# Reading an antibody interface on a plasmid stabilisation protein

An arginine sits near the end of an otherwise largely acidic helix in the target, a plasmid stabilisation system protein from Capnocytophaga. The binder, an antibody Fv, meets this helix and the loop beyond it. All structures and effects on binding described here are computed estimates, and none has been measured.

Target sequence: MKVKWTQEAERNYNDTLDYWDERNGSFSYSDKITKALIDLEKEISIDPYALSYYNKDLNIYRRTILKGKFLVYYKVDKEKNIIEIRHFRSSKQKPLF

Starting binder: VH: QVQLVQSGAEVKKPGSSVKVSCKASGGTFSDLNISWVRQAPGQGLEYLGWINADEGKVKYNEKFKGRVTITADKSTSTAYMELSSLRSEDTAVYYCARGGDFLDPEGASLAYWGQGTMVTVSS VL: DVVMTQSPLSLPVTLGQPASISCRSSQSVLYGENRNFLYWFQQRPGQSPRRLIYKASNRVSGVPDRFSGSGSGTDFTLKISRVEAEDVGVYYCMQTLQIPYTFGQGTKLEIK

The predicted pose of the binder on its target:
Amino acid sequence: MKVKWTQEAERNYNDTLDYWDERNGSFSYSDKITKALIDLEKEISIDPYALSYYNKDLNIYRRTILKGKFLVYYKVDKEKNIIEIRHFRSSKQKPLF
Amino acid sequence: QVQLVQSGAEVKKPGSSVKVSCKASGGTFSDLNISWVRQAPGQGLEYLGWINADEGKVKYNEKFKGRVTITADKSTSTAYMELSSLRSEDTAVYYCARGGDFLDPEGASLAYWGQGTMVTVSS
Amino acid sequence: DVVMTQSPLSLPVTLGQPASISCRSSQSVLYGENRNFLYWFQQRPGQSPRRLIYKASNRVSGVPDRFSGSGSGTDFTLKISRVEAEDVGVYYCMQTLQIPYTFGQGTKLEIK
């Protein structure tokens, strides 16, 4: 399935990278986040349901990366063959669920 | 809601030192770096360095070759910049700045600025 | 150090007309495929700098939509679609890819 990002999710992701780049004075941790996210995109593109949590009321799936440090929320549109990443959050934030 | 309030203007003699304070309120003081930037009269902006108060990590612009010392006190949420061996060319407005908190719509790097501290170096 | 060069350095504009400011870096400020470490600031007379654009093209919340940023790598542009009286001031680009972070010389925008 094809993976797409909302503008909000992409902004949250980039802001997350900027936060850690600024805090650390290096790109090493933000690169780890990016690599883990790329790996997650590949996994969900093949099987979007495996290893995910589902919220029935929001109709949204959640997966985590880097041992639970970041949360990725996505919707699955089977008819269009699209996975849409709607939110990207740190474990420091209040989860969507 | 992040606010950065700096200490008042100073007049210094060549060869002395100055220490400018920057008190942060709102947001989380230790999570982000406090940066220092200066602006000589009629001139552009020049970056001095930053501190992360939580880790005590500091990065400097090497142009200042050990004349700049940046410190922080977590108990008072205050960062300090000390510039030693002052010269007339160090006459400038000194600003502190920081990034927004995580999720701040202002985003990262230099999102919030203090009001500036005029430092005049004259004989 | 990465040298940031702005053009023009002085920009007189008639109210309601567009304005465009160029910023060129001596080295690419692009990290990876799409992360440009390029920022735009406005400094009104007697005030601290205010950030307008982050990561080349993202407008900071509360900044009027007449401001826009574009470009990648070494060439960047700040545009104001219709200049208003409150836009008077000096505009700076800044890179944060490499320490020390460096600013352009500034572009003074004024109403003629």

Binder residues carry HC for the heavy chain or LC for the light chain, and all others belong to the target. Numbering is sequential along each chain. Each step changes the current lead, the best design so far.

## Step 1: HC Asp31Phe

HC Asp31, in CDR-H1, hydrogen bonds through its backbone to target Tyr19 and Arg23. Is phenylalanine here an upgrade?

No, it is a predicted downgrade, and the variant has no dependable modelled placement. Backbone bonds could in principle survive a new side chain, so the ring's bulk or the lost charge may be responsible.

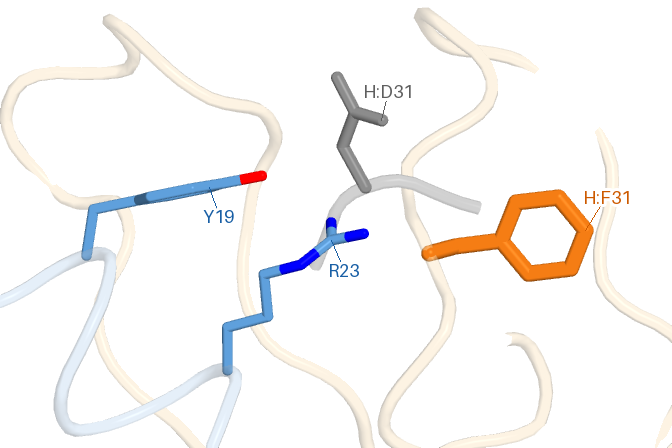
HC Asp31Phe, with the old side chain in gray, the new one in orange and target Tyr19 and Arg23 in blue. These views use one predicted model apiece and draw its polar contacts as dashes; some don't hold up in repeat predictions, and the text doesn't count them.

## Step 2: HC Glu55Tyr

HC Glu55, in CDR-H2, forms a salt bridge with target Arg23. Compare the tyrosine variant with the current lead: which is expected to bind more tightly?

The lead is. The variant's position on the target is uncertain, but a neutral tyrosine cannot keep the salt bridge, which may explain the loss.

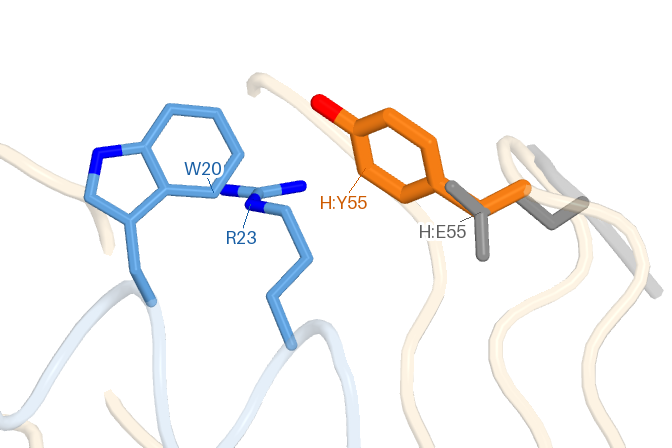
HC Glu55Tyr beside target Trp20 and Arg23.

## Step 3: HC Gly99Ser

HC Gly99, in CDR-H3, only grazes target Glu22. What does a serine do to binding?

Nothing notable: predicted binding holds steady, and the lead keeps its glycine. The serine does hydrogen bond to Glu22, but that may only repay the cost of stripping water from both groups.

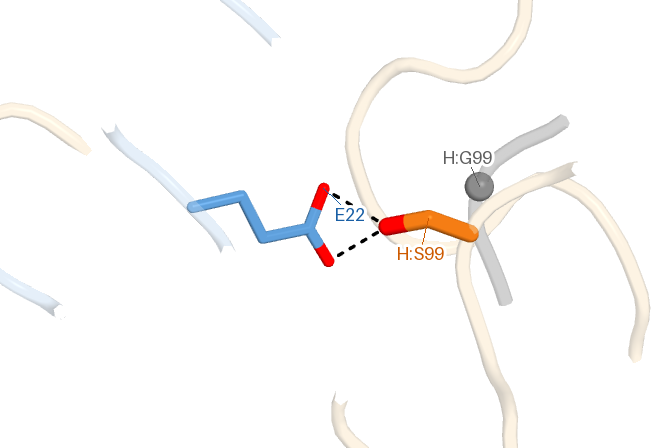
HC Gly99Ser beside target Glu22.

## Step 4: LC Tyr31Asp

LC Tyr31, in CDR-L1, rests against target Phe27 and Asp31 and hydrogen bonds to the latter. With aspartate instead, would the binder hold on more firmly?

No, the prediction is a looser hold, with no reliable bound arrangement. A short acid probably gives up the packing against Phe27 while repelling target Asp31.

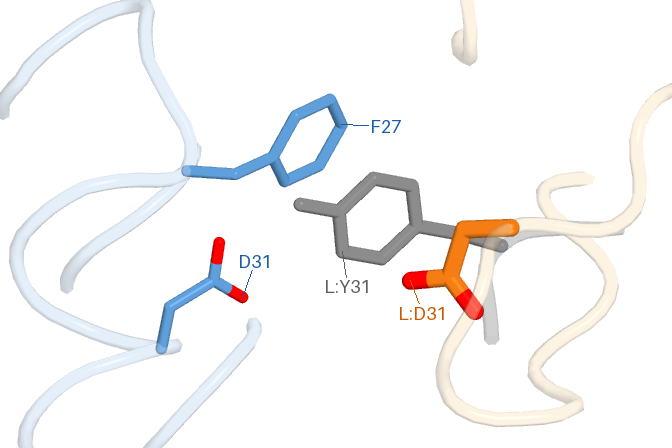
LC Tyr31Asp, laid onto the earlier design's pose, with target Phe27 and Asp31.

## Step 5: LC Arg35Phe

LC Arg35, also in CDR-L1, lies against target Leu17 and forms a salt bridge with Asp21. How does a phenylalanine variant stack up against the current lead?

It falls behind on predicted binding, and its contacts cannot be assigned with confidence. A ring might suit Leu17, but it offers Asp21 no countercharge.

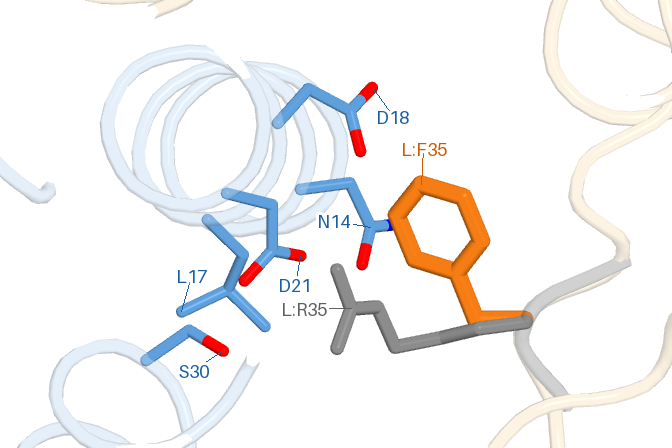
LC Arg35Phe, overlaid on the earlier pose, with target Leu17, Asp18 and Asp21.

## Step 6: LC Arg35Met

Methionine is long and flexible, like the arginine that reaches target Leu17 and Asp21. Does LC Arg35Met weaken the interaction?

Yes, the modelled interaction weakens, and no trustworthy complex emerges. Length and flexibility seem unable to stand in for arginine's charged tip.

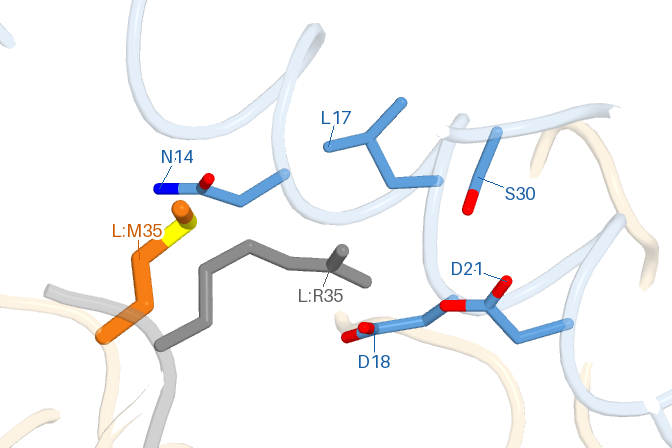
LC Arg35Met, overlaid on the earlier pose, with target Leu17, Asp18 and Asp21.

## Step 7: HC Leu103Gln

HC Leu103, in CDR-H3, leans on target Gln93, in a loop near the target's C terminus. Is glutamine an upgrade?

No, it is computed to be a downgrade, with the binding geometry left unresolved. Even a polar neighbour has carbon surface to pack against, and leucine may cover it at less cost than an amide that needs hydrogen bond partners.

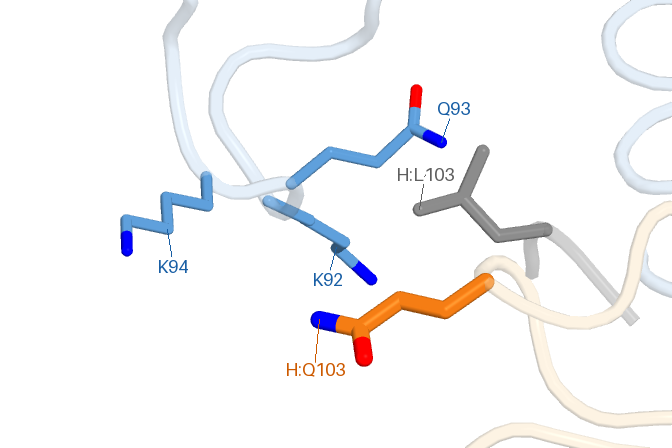
HC Leu103Gln beside target Lys92, Gln93 and Lys94.

## Step 8: LC Arg35Leu

This substitution puts a branched hydrocarbon where LC Arg35 meets target Leu17 and Asp21. Which should bind more tightly, the variant or the current lead?

The prediction favors the lead, which is still the starting design, and cannot place the variant reliably. Aromatic, flexible and branched replacements all fall short, suggesting that the positive charge they lack matters here.

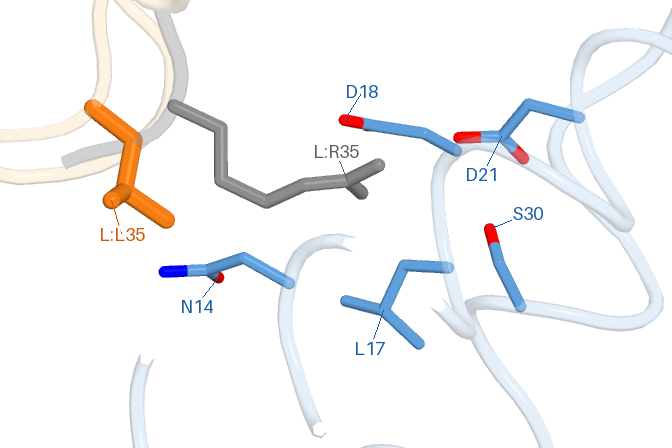
LC Arg35Leu, overlaid on the earlier pose, with target Leu17, Asp18 and Asp21.

## Step 9: LC Phe37Lys

LC Phe37, in CDR-L1, sits against the ring of target Phe27. What does lysine here do to binding?

It strengthens predicted binding, and the variant becomes the current lead. The lysine still touches Phe27 and adds salt bridges to target Asp18 and Asp21. Elsewhere, LC Lys55 gains a salt bridge to Asp15, while HC Glu55 loses its own to Arg23. Lysine probably suits this spot because its carbon chain can pack while its amine reaches the helix's acids.

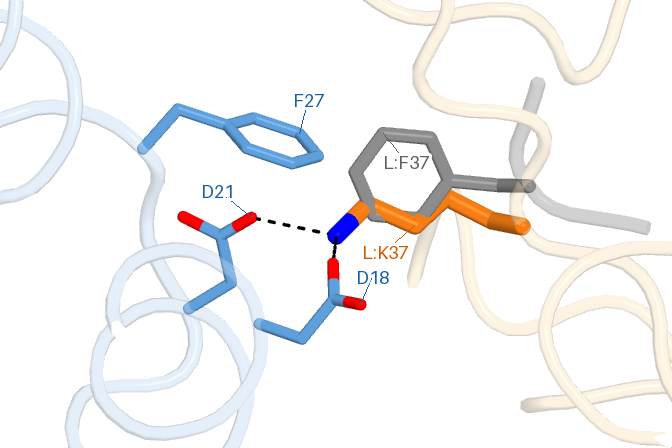
LC Phe37Lys beside target Asp18, Asp21 and Phe27.

## Step 10: HC Ser109Gly

HC Ser109, in CDR-H3, uses its backbone to hydrogen bond to target Glu22. Would the binder hold on more firmly with glycine?

Yes, the modelled hold is firmer, and glycine is carried forward. The backbone bond remains, and the changes appear elsewhere. HC Asp31 gains a salt bridge to target Lys92, HC Lys59 hydrogen bonds to the Gly25 backbone, and LC Tyr39 to Glu22, while HC Phe102 stops touching Lys92. Removing the side chain may let the loops settle more closely around the helix.

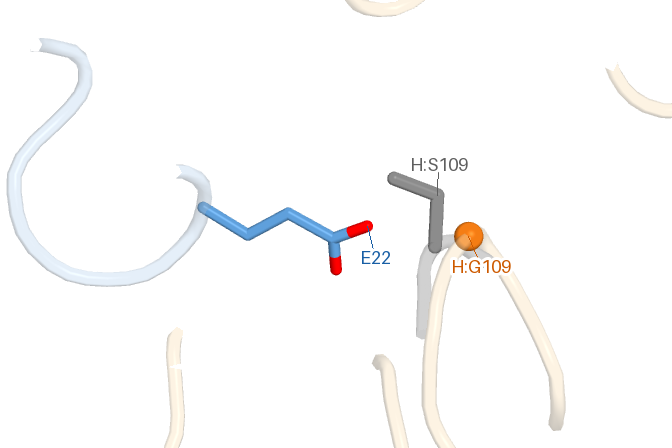
HC Ser109Gly beside target Glu22.

## Step 11: HC Trp50Thr

In the current lead, HC Trp50 of CDR-H2 presses against target Asn24. How does a threonine variant stack up?

It trails the lead in predicted binding. Threonine makes no lasting contact with the target, probably because it is too short to span the space the indole fills.

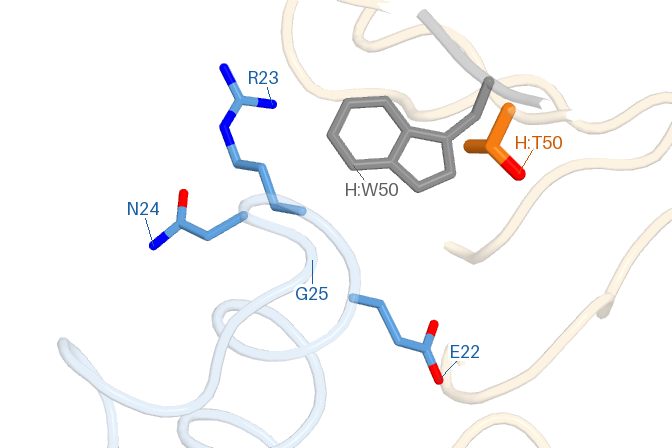
HC Trp50Thr beside target Glu22, Arg23, Asn24 and Gly25.

## Step 12: HC Trp50Arg

The same tryptophan against target Asn24 now gives way to arginine. Does this weaken the interaction?

Yes, the computed interaction is weaker. The arginine hydrogen bonds to the backbone of target Arg23, but HC Asn33 no longer packs against that residue. HC Asp31 also loses its salt bridge to Lys92 and trades its backbone bond to Tyr19 for another hydrogen bond to it. Taken with threonine, this suggests that the position needs tryptophan's broad surface as well as its reach.

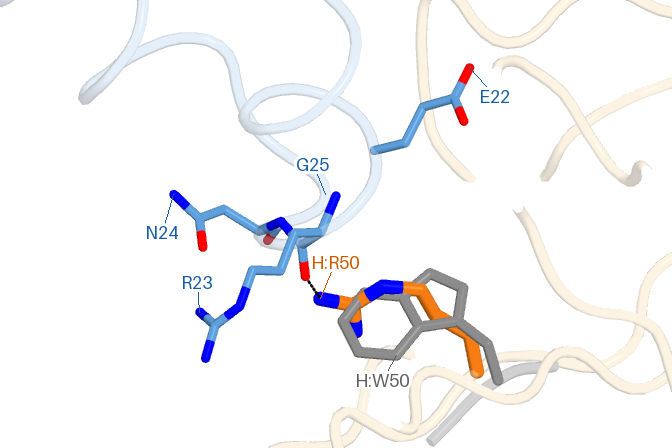
HC Trp50Arg beside target Glu22, Arg23, Asn24 and Gly25.

## Step 13: HC Asn52Asp

HC Asn52, in CDR-H2, just brushes target Arg23. Is aspartate an upgrade?

No, it is more of a predicted sidegrade, so asparagine stays. The aspartate forms a salt bridge with Arg23, and the HC Ser30 backbone also bonds to that arginine, but HC Phe102 loses contact with Thr16. These changes may cancel, or Arg23, already paired with HC Asp54, may gain little from another acid.

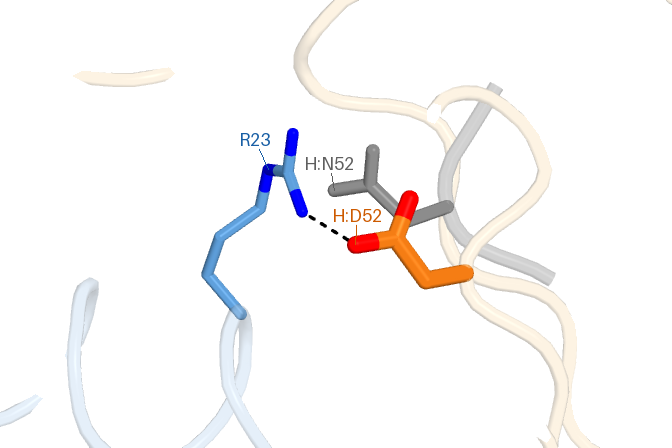
HC Asn52Asp beside target Arg23.

## Step 14: HC Ala108Tyr

HC Ala108, in CDR-H3, makes only glancing contact with target Asp18 and Glu22. Between the tyrosine variant and the current lead, which is expected to bind more tightly?

The lead is. Yet the tyrosine lies against Asp18, Tyr19 and Glu22 and hydrogen bonds to the Asp15 backbone, so the contacts do not explain the result. One possibility is that the ring screens the acids from water without offering a countercharge.

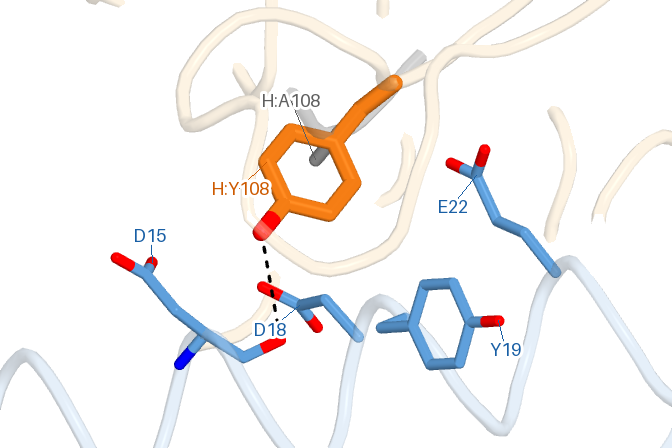
HC Ala108Tyr beside target Asp15, Asp18, Tyr19 and Glu22.

## Step 15: LC Lys37Phe

LC Lys37 pairs with target Asp18 and Asp21 and touches Phe27. With HC Gly109 now present, what does returning to phenylalanine do?

It weakens predicted binding, so lysine stays. The ring packs against Asp21 and Phe27 but cannot form salt bridges. HC Ala108 gains packing against Asp18, while the links from LC Lys55 to Asp15, HC Asp31 to Arg23 and HC Lys59 to Gly25 disappear. Both directions of this swap point to the value of positive charge here.

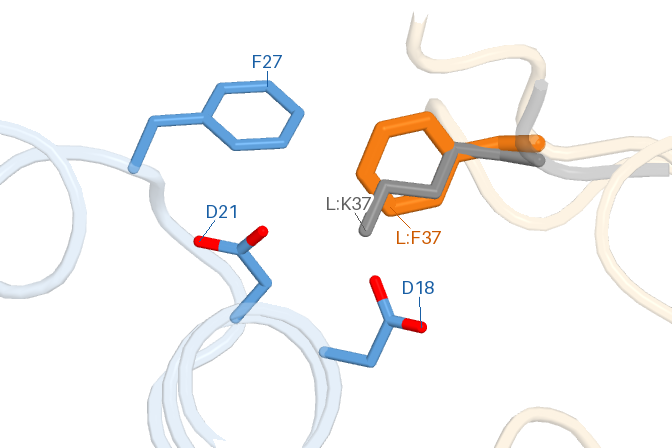
LC Lys37Phe beside target Asp18, Asp21 and Phe27.

## Step 16: LC Tyr31Arg

LC Tyr31 still rests on target Phe27 and hydrogen bonds to target Asp31. Would arginine give a firmer hold?

Yes, the predicted hold is firmer, and this variant takes the lead. Arginine keeps the Phe27 contact and forms a salt bridge with target Asp31. LC Asn34 gains a hydrogen bond to Asn14 and LC Arg35 packs against it, although LC Glu33 comes close to the like-charged Glu10. Since aspartate at this position has the opposite effect, charge pairing is the likely explanation.

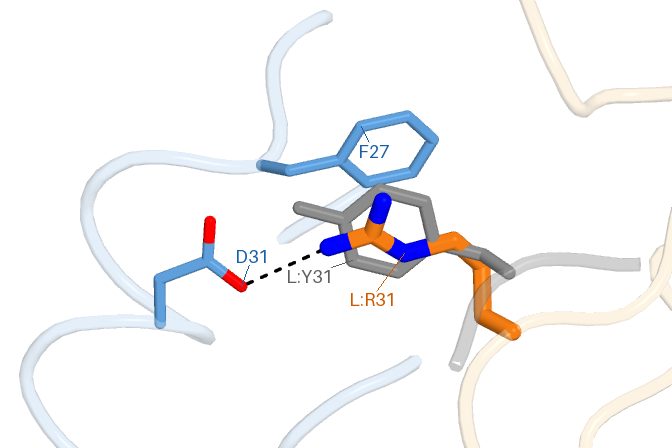
LC Tyr31Arg beside target Phe27 and Asp31.

## The design with LC Phe37Lys + HC Ser109Gly + LC Tyr31Arg

The best design overall carries these three substitutions. It is predicted to bind far better than the start, with moderate confidence in its modelled interface.

Final binder: VH: QVQLVQSGAEVKKPGSSVKVSCKASGGTFSDLNISWVRQAPGQGLEYLGWINADEGKVKYNEKFKGRVTITADKSTSTAYMELSSLRSEDTAVYYCARGGDFLDPEGAGLAYWGQGTMVTVSS VL: DVVMTQSPLSLPVTLGQPASISCRSSQSVLRGENRNKLYWFQQRPGQSPRRLIYKASNRVSGVPDRFSGSGSGTDFTLKISRVEAEDVGVYYCMQTLQIPYTFGQGTKLEIK

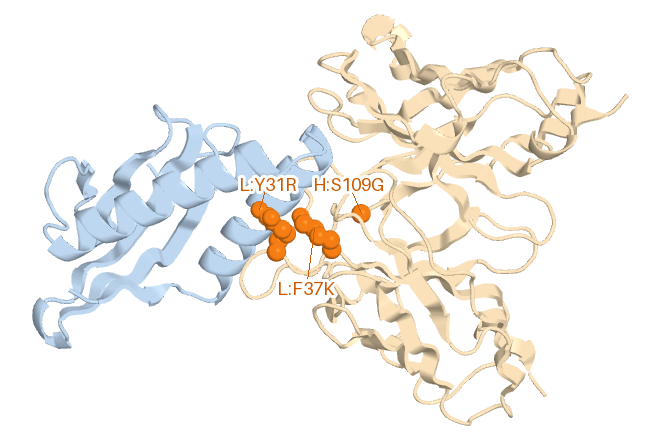
The whole final complex, with the target in pale blue, the binder in pale orange and the side chains that differ from the start as orange spheres.

## What this target wants from a binder

The predictions favor long, positive side chains on the light chain, facing the target's acids. LC Arg35 and LC Lys37 pair with Asp18 and Asp21, LC Lys55 with Asp15 and Asp18, and LC Arg31 with target Asp31. LC Arg31 also joins LC Leu97 against Phe27.

On the heavy chain, they favor a broad aromatic at HC 50 against Asn24 and Gly25, leucine at HC 103 against Gln93, and small residues at HC 108 and HC 109. HC Phe102 covers Thr16, Tyr19 and Ser90, while HC Asn33 and HC Asp54 hold Arg23, though no step tests these three positions.

The predictions argue against an acid at LC 31, hydrophobic replacements at LC 35 or LC 37, and aromatic rings at HC 31, HC 55 or HC 108. An added polar contact from HC 52 or HC 99 brings no clear expected gain. The favored way to add a salt bridge here is with a positive side chain that also preserves the packing of the residue it replaces.